Biochemist: Phenylalanine turns up again and again at this site on our target, a DUF4176 domain-containing protein from Streptococcus.

The target sequence: MIGAPLLFSFHYHQEEVEIERIETAYRVSFSVFIRFFALVDLAFSKIYPLGTIVELDKELLPTELVEQFASEEMDFYAVLSGRRLQLDSQSYIDYAGHVYPYGMRFDTLPLYISNLFIKRVISEGYSDAKDSQHCDKELREFYFKGSVYSTIYDVEVANED

The starting minibinder: SSESEEQKEFAEEIKAILASYGVEIEEEVEDIEELVNLLLKKYGDDKDYVYEILKAIFKLFAKAARQ

Backbone model:
Amino acid sequence: MIGAPLLFSFHYHQEEVEIERIETAYRVSFSVFIRFFALVDLAFSKIYPLGTIVELDKELLPTELVEQFASEEMDFYAVLSGRRLQLDSQSYIDYAGHVYPYGMRFDTLPLYISNLFIKRVISEGYSDAKDSQHCDKELREFYFKGSVYSTIYDVEVANED
Amino acid sequence: SSESEEQKEFAEEIKAILASYGVEIEEEVEDIEELVNLLLKKYGDDKDYVYEILKAIFKLFAKAARQ
């Protein structure tokens, strides 16, 4: 049987993940586990073109972000205007955007949008070879070499005193 | 005991999982960064293909984390 079942157990006191396959079990620390997925996301995840319109999952949004929408009956759509914005020496914010259909307004701040908030893509923006090259060089390779990861995976900072 | 040895063992386990999905890395790797670099080198023209497999693995991790 191809793709034998995988079972994952989280051991919070030990800060380890246990991985079970067939008749074997293996443990790995949270730090190695999380860093692997930060690297995978950096290297392989889709980077949506500028101007992409996405629907945000309102159940996942911080309160501050929800308040940018006129009512909870809005579709919670955003237009993506910035991608992988470096926050500090170690992290980037996945996207910056604006409430659809309003777009950027004077005296408003952009929405800062994690990949986790994106429920679906409504309309994908324009992309060509120049955009692909920019993404590969500046948004993937440069960050990979600099060990700059998405804020999604910055769990250690959030949990430390 | 060392993080270097732990990373090597984890990378080999990930390689075994990937092999069951038809993604094969033949080289021995010393850490997770090297594994990801090899995946990029071998499958960089097929990022969507590799990402969907890794995302499926990630979803399994995310599901386990919520339980």

Structural biologist: Every structure and binding effect here is inferred by computation rather than observed. The binder's three helices start against a largely hydrophobic surface that includes the target's Phe33, Phe36, Phe37 and Phe44.

Biochemist: Tell me plainly whether E9D + F61M helps or harms binding.

Structural biologist: It harms predicted binding badly. Originally, binder Glu9 in helix 1 touches target Tyr26, and binder Phe61 in helix 3 meets target Phe8 and Phe33. The variant cannot be placed reliably, and neither edit can be blamed alone.

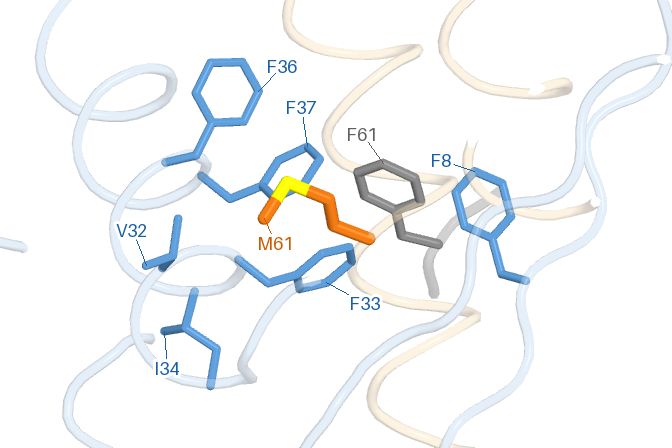
F61M overlaid on the earlier pose, with the old side chain gray, the new one orange, and target residues including Phe8 and Phe33 blue. The close-ups each come from a single predicted structure, whose polar contacts are dashed; only those that persist from model to model count as bonds in the text.

Biochemist: Is F10A affinity-enhancing, affinity-reducing or neutral?

Structural biologist: Enhancing, by prediction, so it enters the working design. Binder Phe10 reaches from helix 1 across target residues including Tyr26, Phe33 and Phe36; alanine only grazes target Val28 and Val32. The binder shifts, losing hydrogen bonds to target Ser29 but bringing its Ile17, Tyr21 and Leu35 into new contacts. Removing the ring may allow better seating.

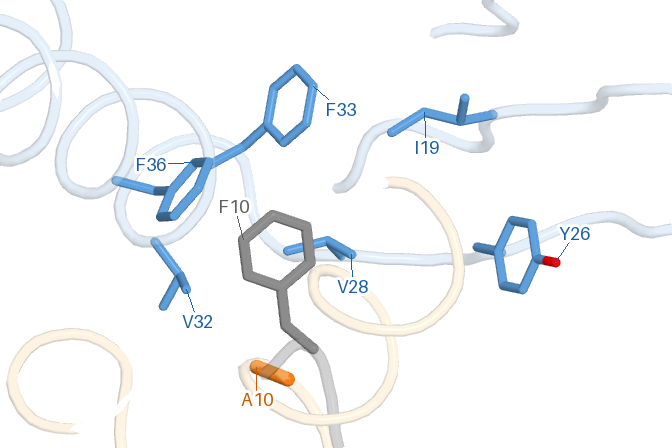
F10A beside target Tyr26, Val28, Val32, Phe33 and Phe36.

Biochemist: Would Y51F + F61L make a stronger or weaker candidate?

Structural biologist: A much weaker one is predicted. In helix 3, binder Tyr51 loses the hydroxyl that bonds to target Asp41, while leucine at 61 trades target Val17 and Ile34 for Phe30. Either change could be responsible.

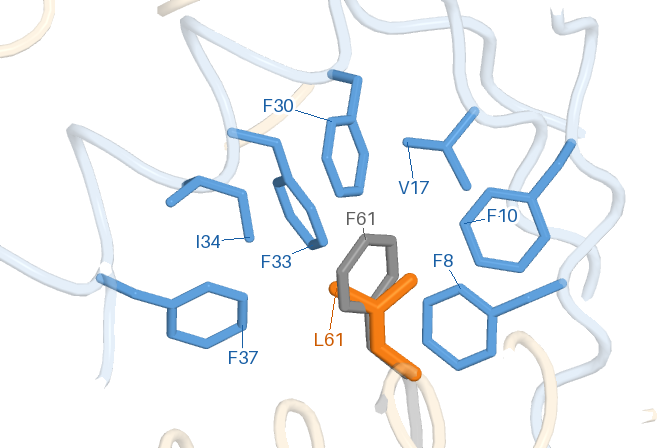
F61L among target Phe8, Val17, Phe30, Phe33 and Ile34.

Biochemist: Does I57N + F58Y help or harm?

Structural biologist: It helps computed binding, and both edits carry forward. Each adds a hydrogen bond from helix 3 to the target's backbone: binder Asn57 to target Leu6, and binder Tyr58 to target Ile152. Tyrosine also keeps the old ring's contacts, though asparagine gives up target Phe37. The credit belongs to the pair.

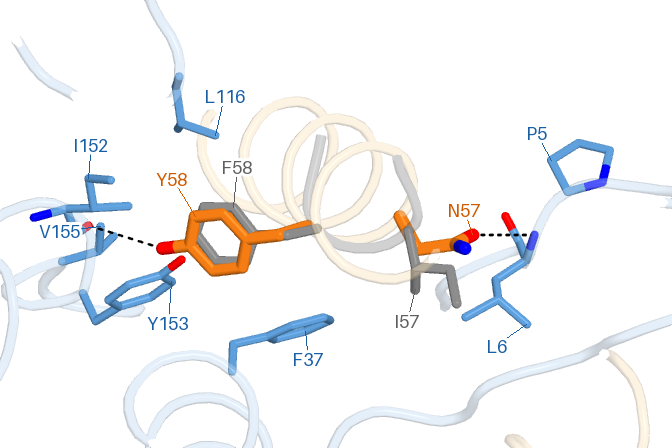
I57N + F58Y with target Leu6, Phe37, Ile152 and Tyr153.

Biochemist: How would you classify I14M?

Structural biologist: As reducing predicted affinity. Either side chain reaches from helix 1 to target Phe33 and Phe36, so the contacts don't explain it. Flexible methionine may cost more to hold still.

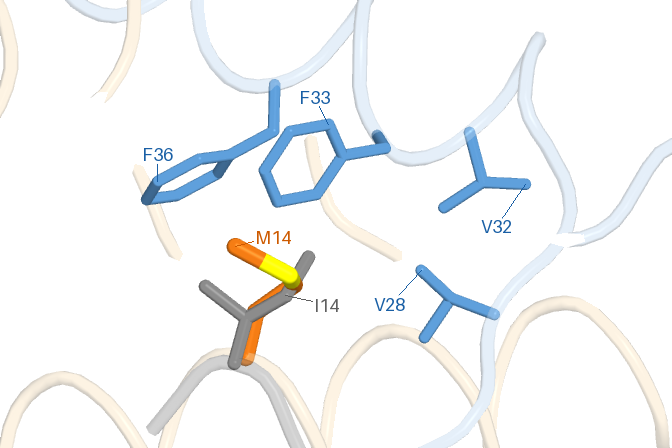
I14M beside target Phe33 and Phe36.

Biochemist: Is K47R a stronger or weaker candidate?

Structural biologist: Weaker, as modelled. Binder Lys47, in helix 3, lies against target Phe44. Arginine keeps that and adds a salt bridge to target Asp136, but also presses against target Arg140. Repulsion between the positive charges may outweigh the gain.

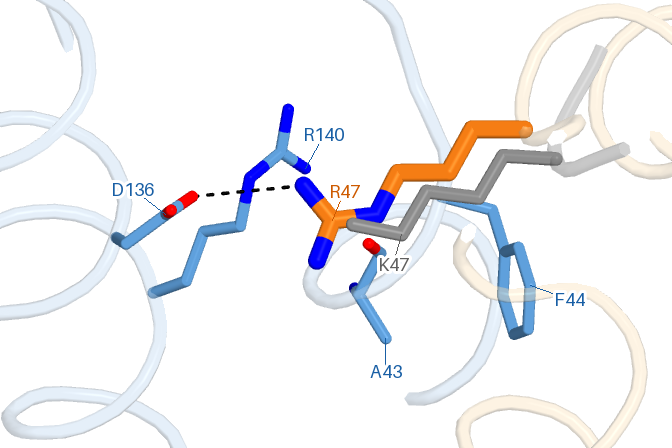
K47R with target Phe44, Asp136 and Arg140.

Biochemist: Does A10M help or harm?

Structural biologist: Severe harm is predicted. Binder Ala10 now rests on target Val32; with methionine, no dependable arrangement emerges. The shifted binder may lack room there, although the larger phenylalanine fits the starting pose.

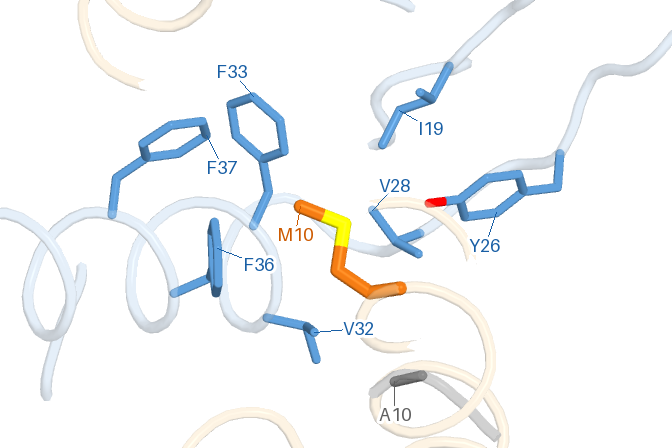
A10M near target Val28, Val32, Phe33 and Phe36.

Biochemist: Classify L54K for me.

Structural biologist: Strongly affinity-reducing, by prediction. Binder Leu54, in helix 3, sits against target Phe36, Phe37 and Val40. The lysine variant finds no convincing placement, plausibly because burying a charge among those hydrophobic groups is costly.

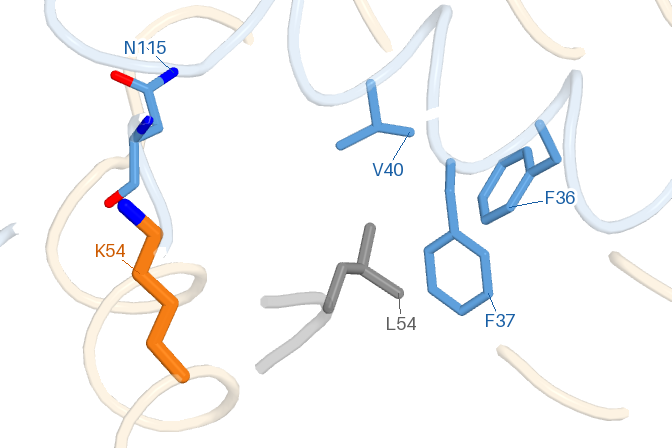
L54K overlaid on the earlier pose, beside target Phe36, Phe37 and Val40.

Biochemist: Would I14M + K47R be stronger or weaker?

Structural biologist: Far weaker in predicted binding. Methionine keeps isoleucine's partners, and arginine again meets both Asp136 and Arg140 on the target. Binder Tyr58 also loses its packing against target Ile152. Each edit is unfavorable alone, and neither rescues the other.

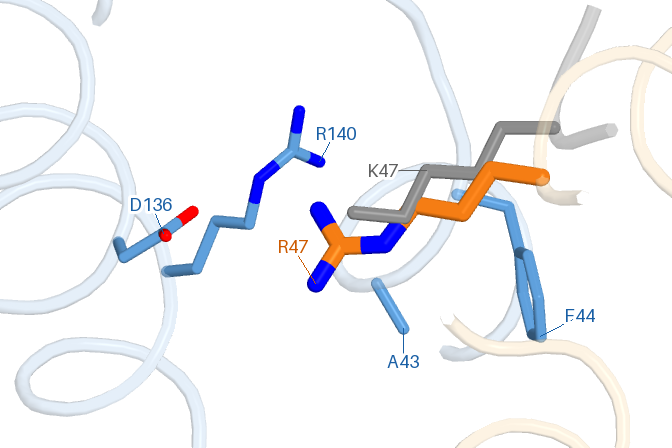
K47R, from the paired edits, near target Phe44, Asp136 and Arg140.

Biochemist: Tell me whether K59E helps or harms.

Structural biologist: It harms modelled binding greatly. Binder Lys59, in helix 3, leans on target Leu116, which glutamate hardly reaches, and binder Leu60 loses target Phe8. The shorter chain or reversed charge may matter, but these modest contact changes leave the size of the drop unexplained.

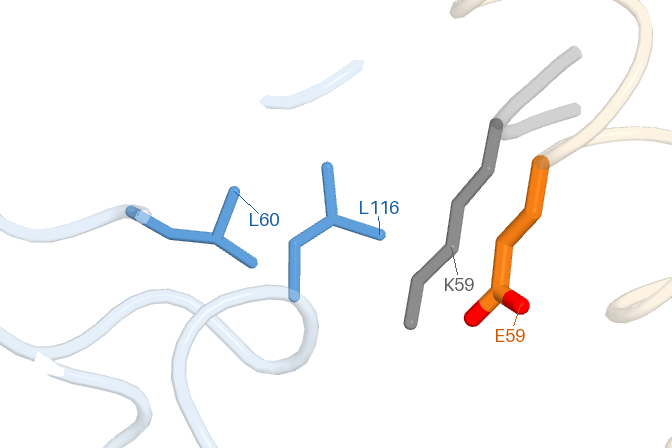
K59E with target Leu60 and Leu116.

Biochemist: Which class does F61A fall into?

Structural biologist: It sharply reduces expected affinity. Alanine still touches target Phe8 and Phe10 but cannot reach target Val17, Phe33 or Ile34. The ring seems to fill a broad hydrophobic space, consistent with the earlier steps involving methionine and leucine here.

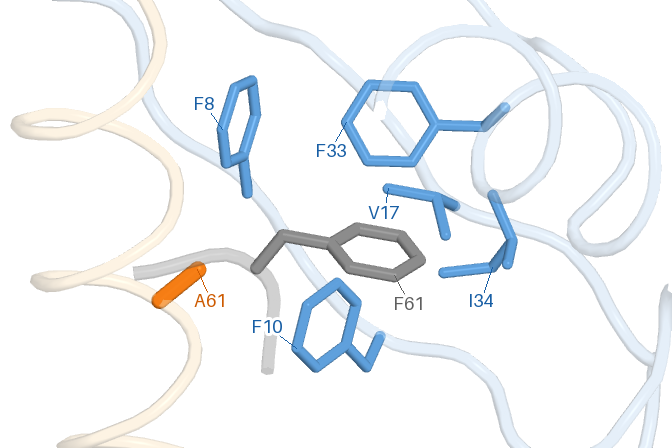
F61A among target Phe8, Phe10, Val17, Phe33 and Ile34.

Biochemist: Stronger or weaker with K47Q?

Structural biologist: Much weaker, the prediction says. Lysine lies along target Phe44, whereas the glutamine variant has no trustworthy pose to inspect. Since arginine also does worse, positive charge alone seems insufficient; lysine's slender chain may matter too.

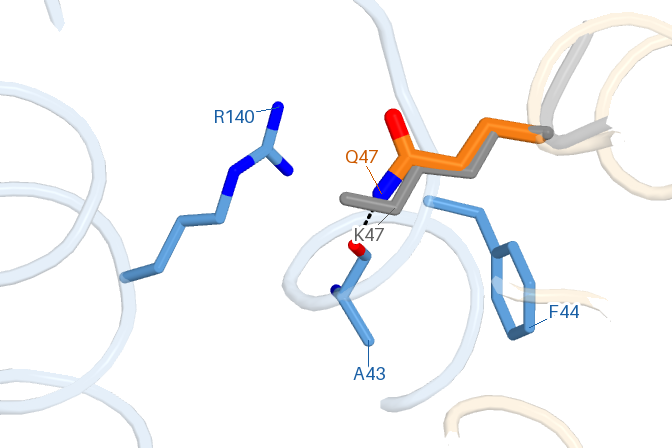
K47Q near target Ala43, Phe44 and Arg140.

Biochemist: Does L54A help or harm?

Structural biologist: It helps predicted binding greatly and joins the working design. Alanine keeps target Val40 while giving up Phe36 and Phe37. Meanwhile, binder Gln7, Asn57 and Tyr58 gain contacts with target Val32, Phe37 and Ile34, respectively. A small side chain here may let the rest of the binder settle more snugly.

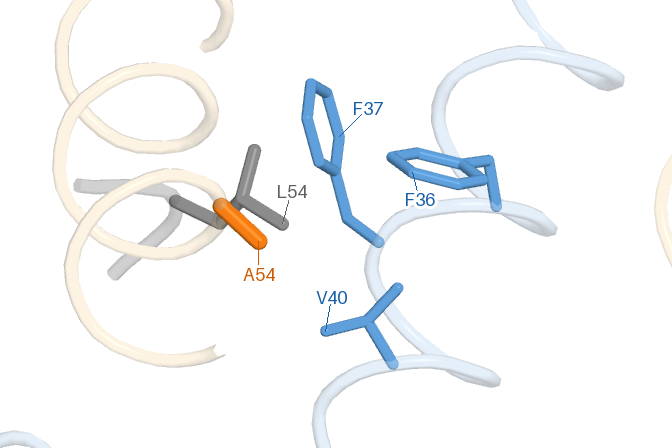
L54A beside target Phe36, Phe37 and Val40.

Biochemist: Is A54I enhancing, reducing or neutral?

Structural biologist: Reducing, for computed affinity. Isoleucine regains target Phe36 and Phe37, but the contacts just acquired by binder Gln7, Asn57 and Tyr58 disappear. Others form, apparently without compensating.

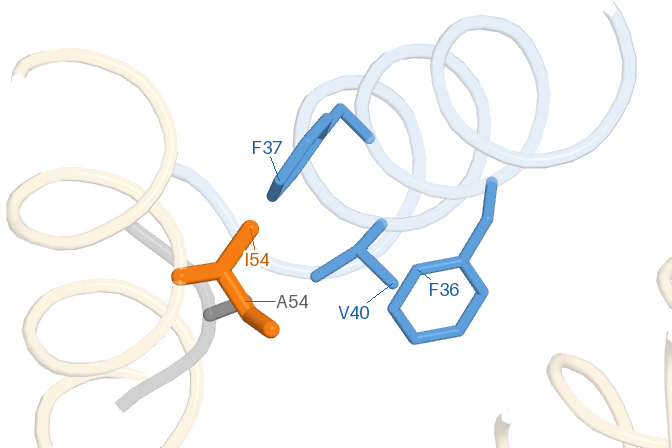
A54I beside target Phe36, Phe37 and Val40.

Biochemist: Would L39I be a stronger or weaker candidate?

Structural biologist: Far weaker, as modelled. Binder Leu39, in helix 2, spans target Phe36 and Phe44. Isoleucine retains only the latter, and binder Leu35 loses target Phe36 too. Branching nearer the backbone probably suits this space poorly.

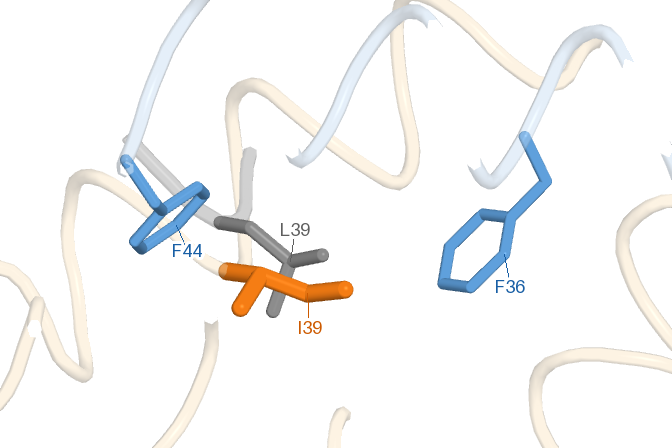
L39I with target Phe36 and Phe44.

Biochemist: Does K59I help or harm?

Structural biologist: Neither, really, by prediction, so lysine stays. Binder Lys59 now only brushes target Leu116, and isoleucine makes no lasting contact. A positive charge seems dispensable here, so glutamate's earlier penalty might reflect its negative charge.

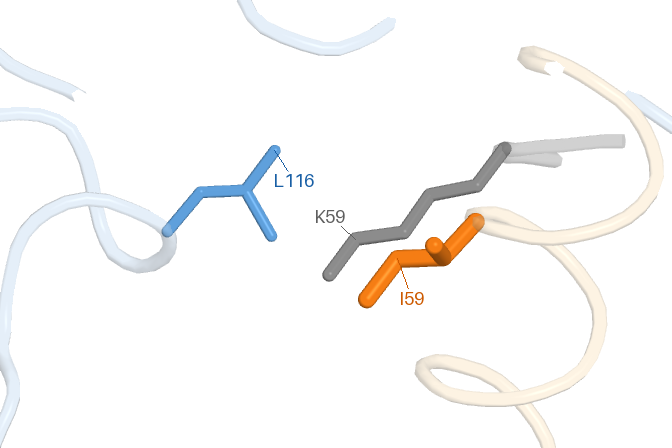
K59I near target Leu116.

Biochemist: How do you classify A54W?

Structural biologist: Affinity-reducing in the prediction. Tryptophan reaches past target Val40 to Phe36 and Phe37, while binder Gln7, Tyr58 and Phe61 lose target Val32, Ile34 and Phe30, respectively. Again, bulk here appears to cost packing elsewhere.

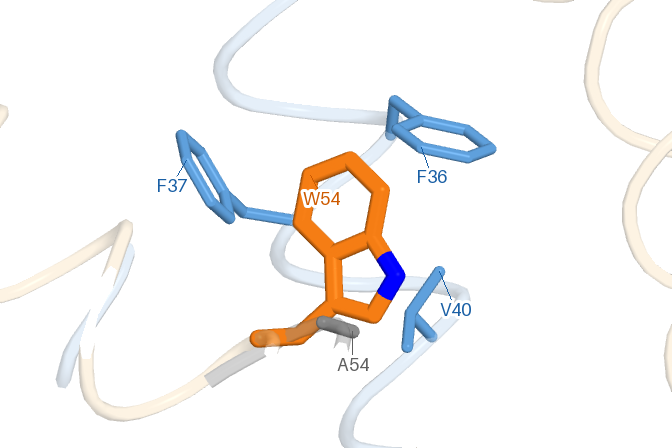
A54W beside target Phe36, Phe37 and Val40.

Biochemist: Is E13V stronger or weaker?

Structural biologist: Neither; predicted binding is about equal, and glutamate stays. Binder Glu13, in helix 1, has no consistent partner in the working design. Valine meets target Tyr26 and Val28, while binder Tyr58 exchanges target Ile34 for Leu116. The added hydrophobic contact brings no evident net benefit.

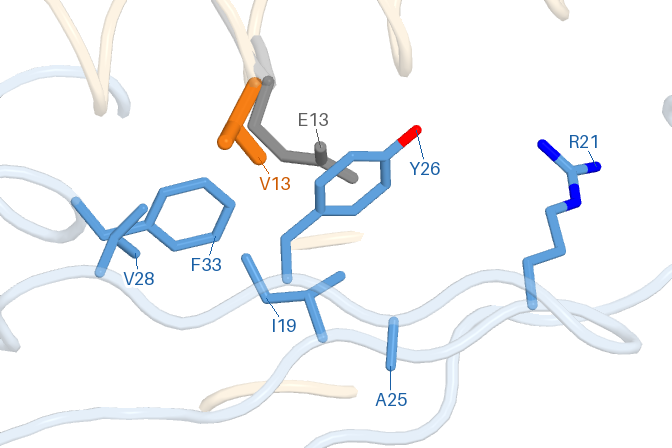
E13V near target Arg21, Tyr26 and Val28.

Biochemist: Plainly, does E6R + Y58M help or harm?

Structural biologist: It harms predicted binding badly. Binder Glu6, in helix 1, hydrogen-bonds to target Ser29, whereas arginine finds no stable partner. Methionine at 58 keeps target Phe37 and Tyr153 but loses the bond to target Ile152. This step cannot separate the two losses.

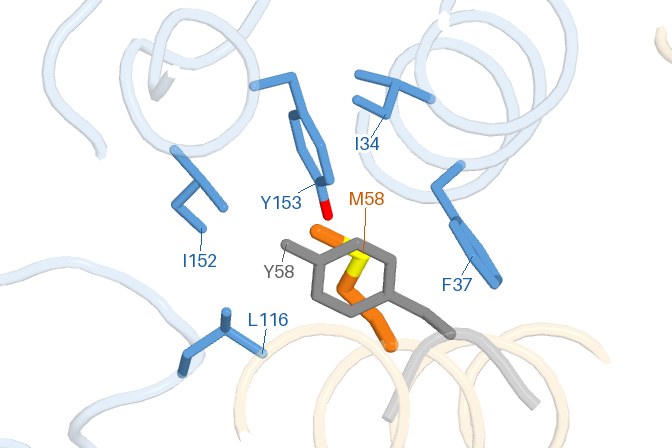
Y58M among target Ile34, Phe37, Leu116, Ile152 and Tyr153.

Biochemist: Which design comes out best overall?

Structural biologist: The one carrying F10A + L54A + I57N + F58Y, predicted to bind far better than the start.

Its sequence: SSESEEQKEAAEEIKAILASYGVEIEEEVEDIEELVNLLLKKYGDDKDYVYEIAKANYKLFAKAARQ

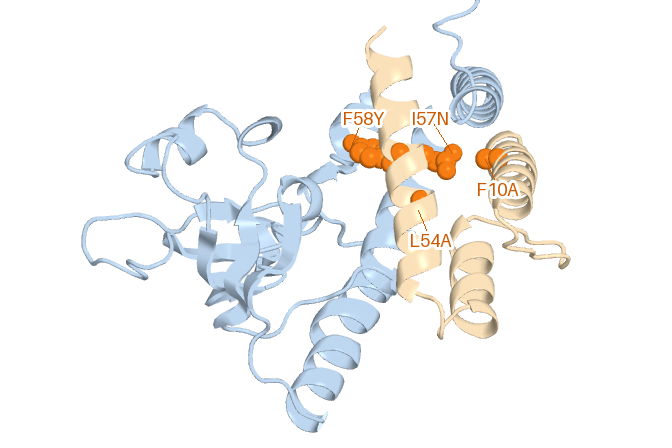
The whole final complex, with the target pale blue, the binder pale orange and side chains that differ from the start as orange spheres.

Biochemist: So what does this target want from a binder?

Structural biologist: The predictions favor closely fitted hydrophobic side chains over its phenylalanines: binder Ile14 against target Phe33 and Phe36, binder Leu39 across target Phe36 and Phe44, and binder Phe61 by target Phe33 and Ile34. They also favor alanine at binder positions 10 and 54, and lysine at 47 along target Phe44. The binder's Glu6, Tyr51, Asn57 and Tyr58 look worth keeping, the last with its hydrogen bond to the target's backbone, though their support comes from paired edits.

They disfavor bulk or lysine at binder position 54, methionine at 10 or 14, isoleucine at 39, arginine or glutamine at 47, glutamate at 59 and loss of the ring at 61. On this surface, an added contact is worth weighing against whatever it displaces.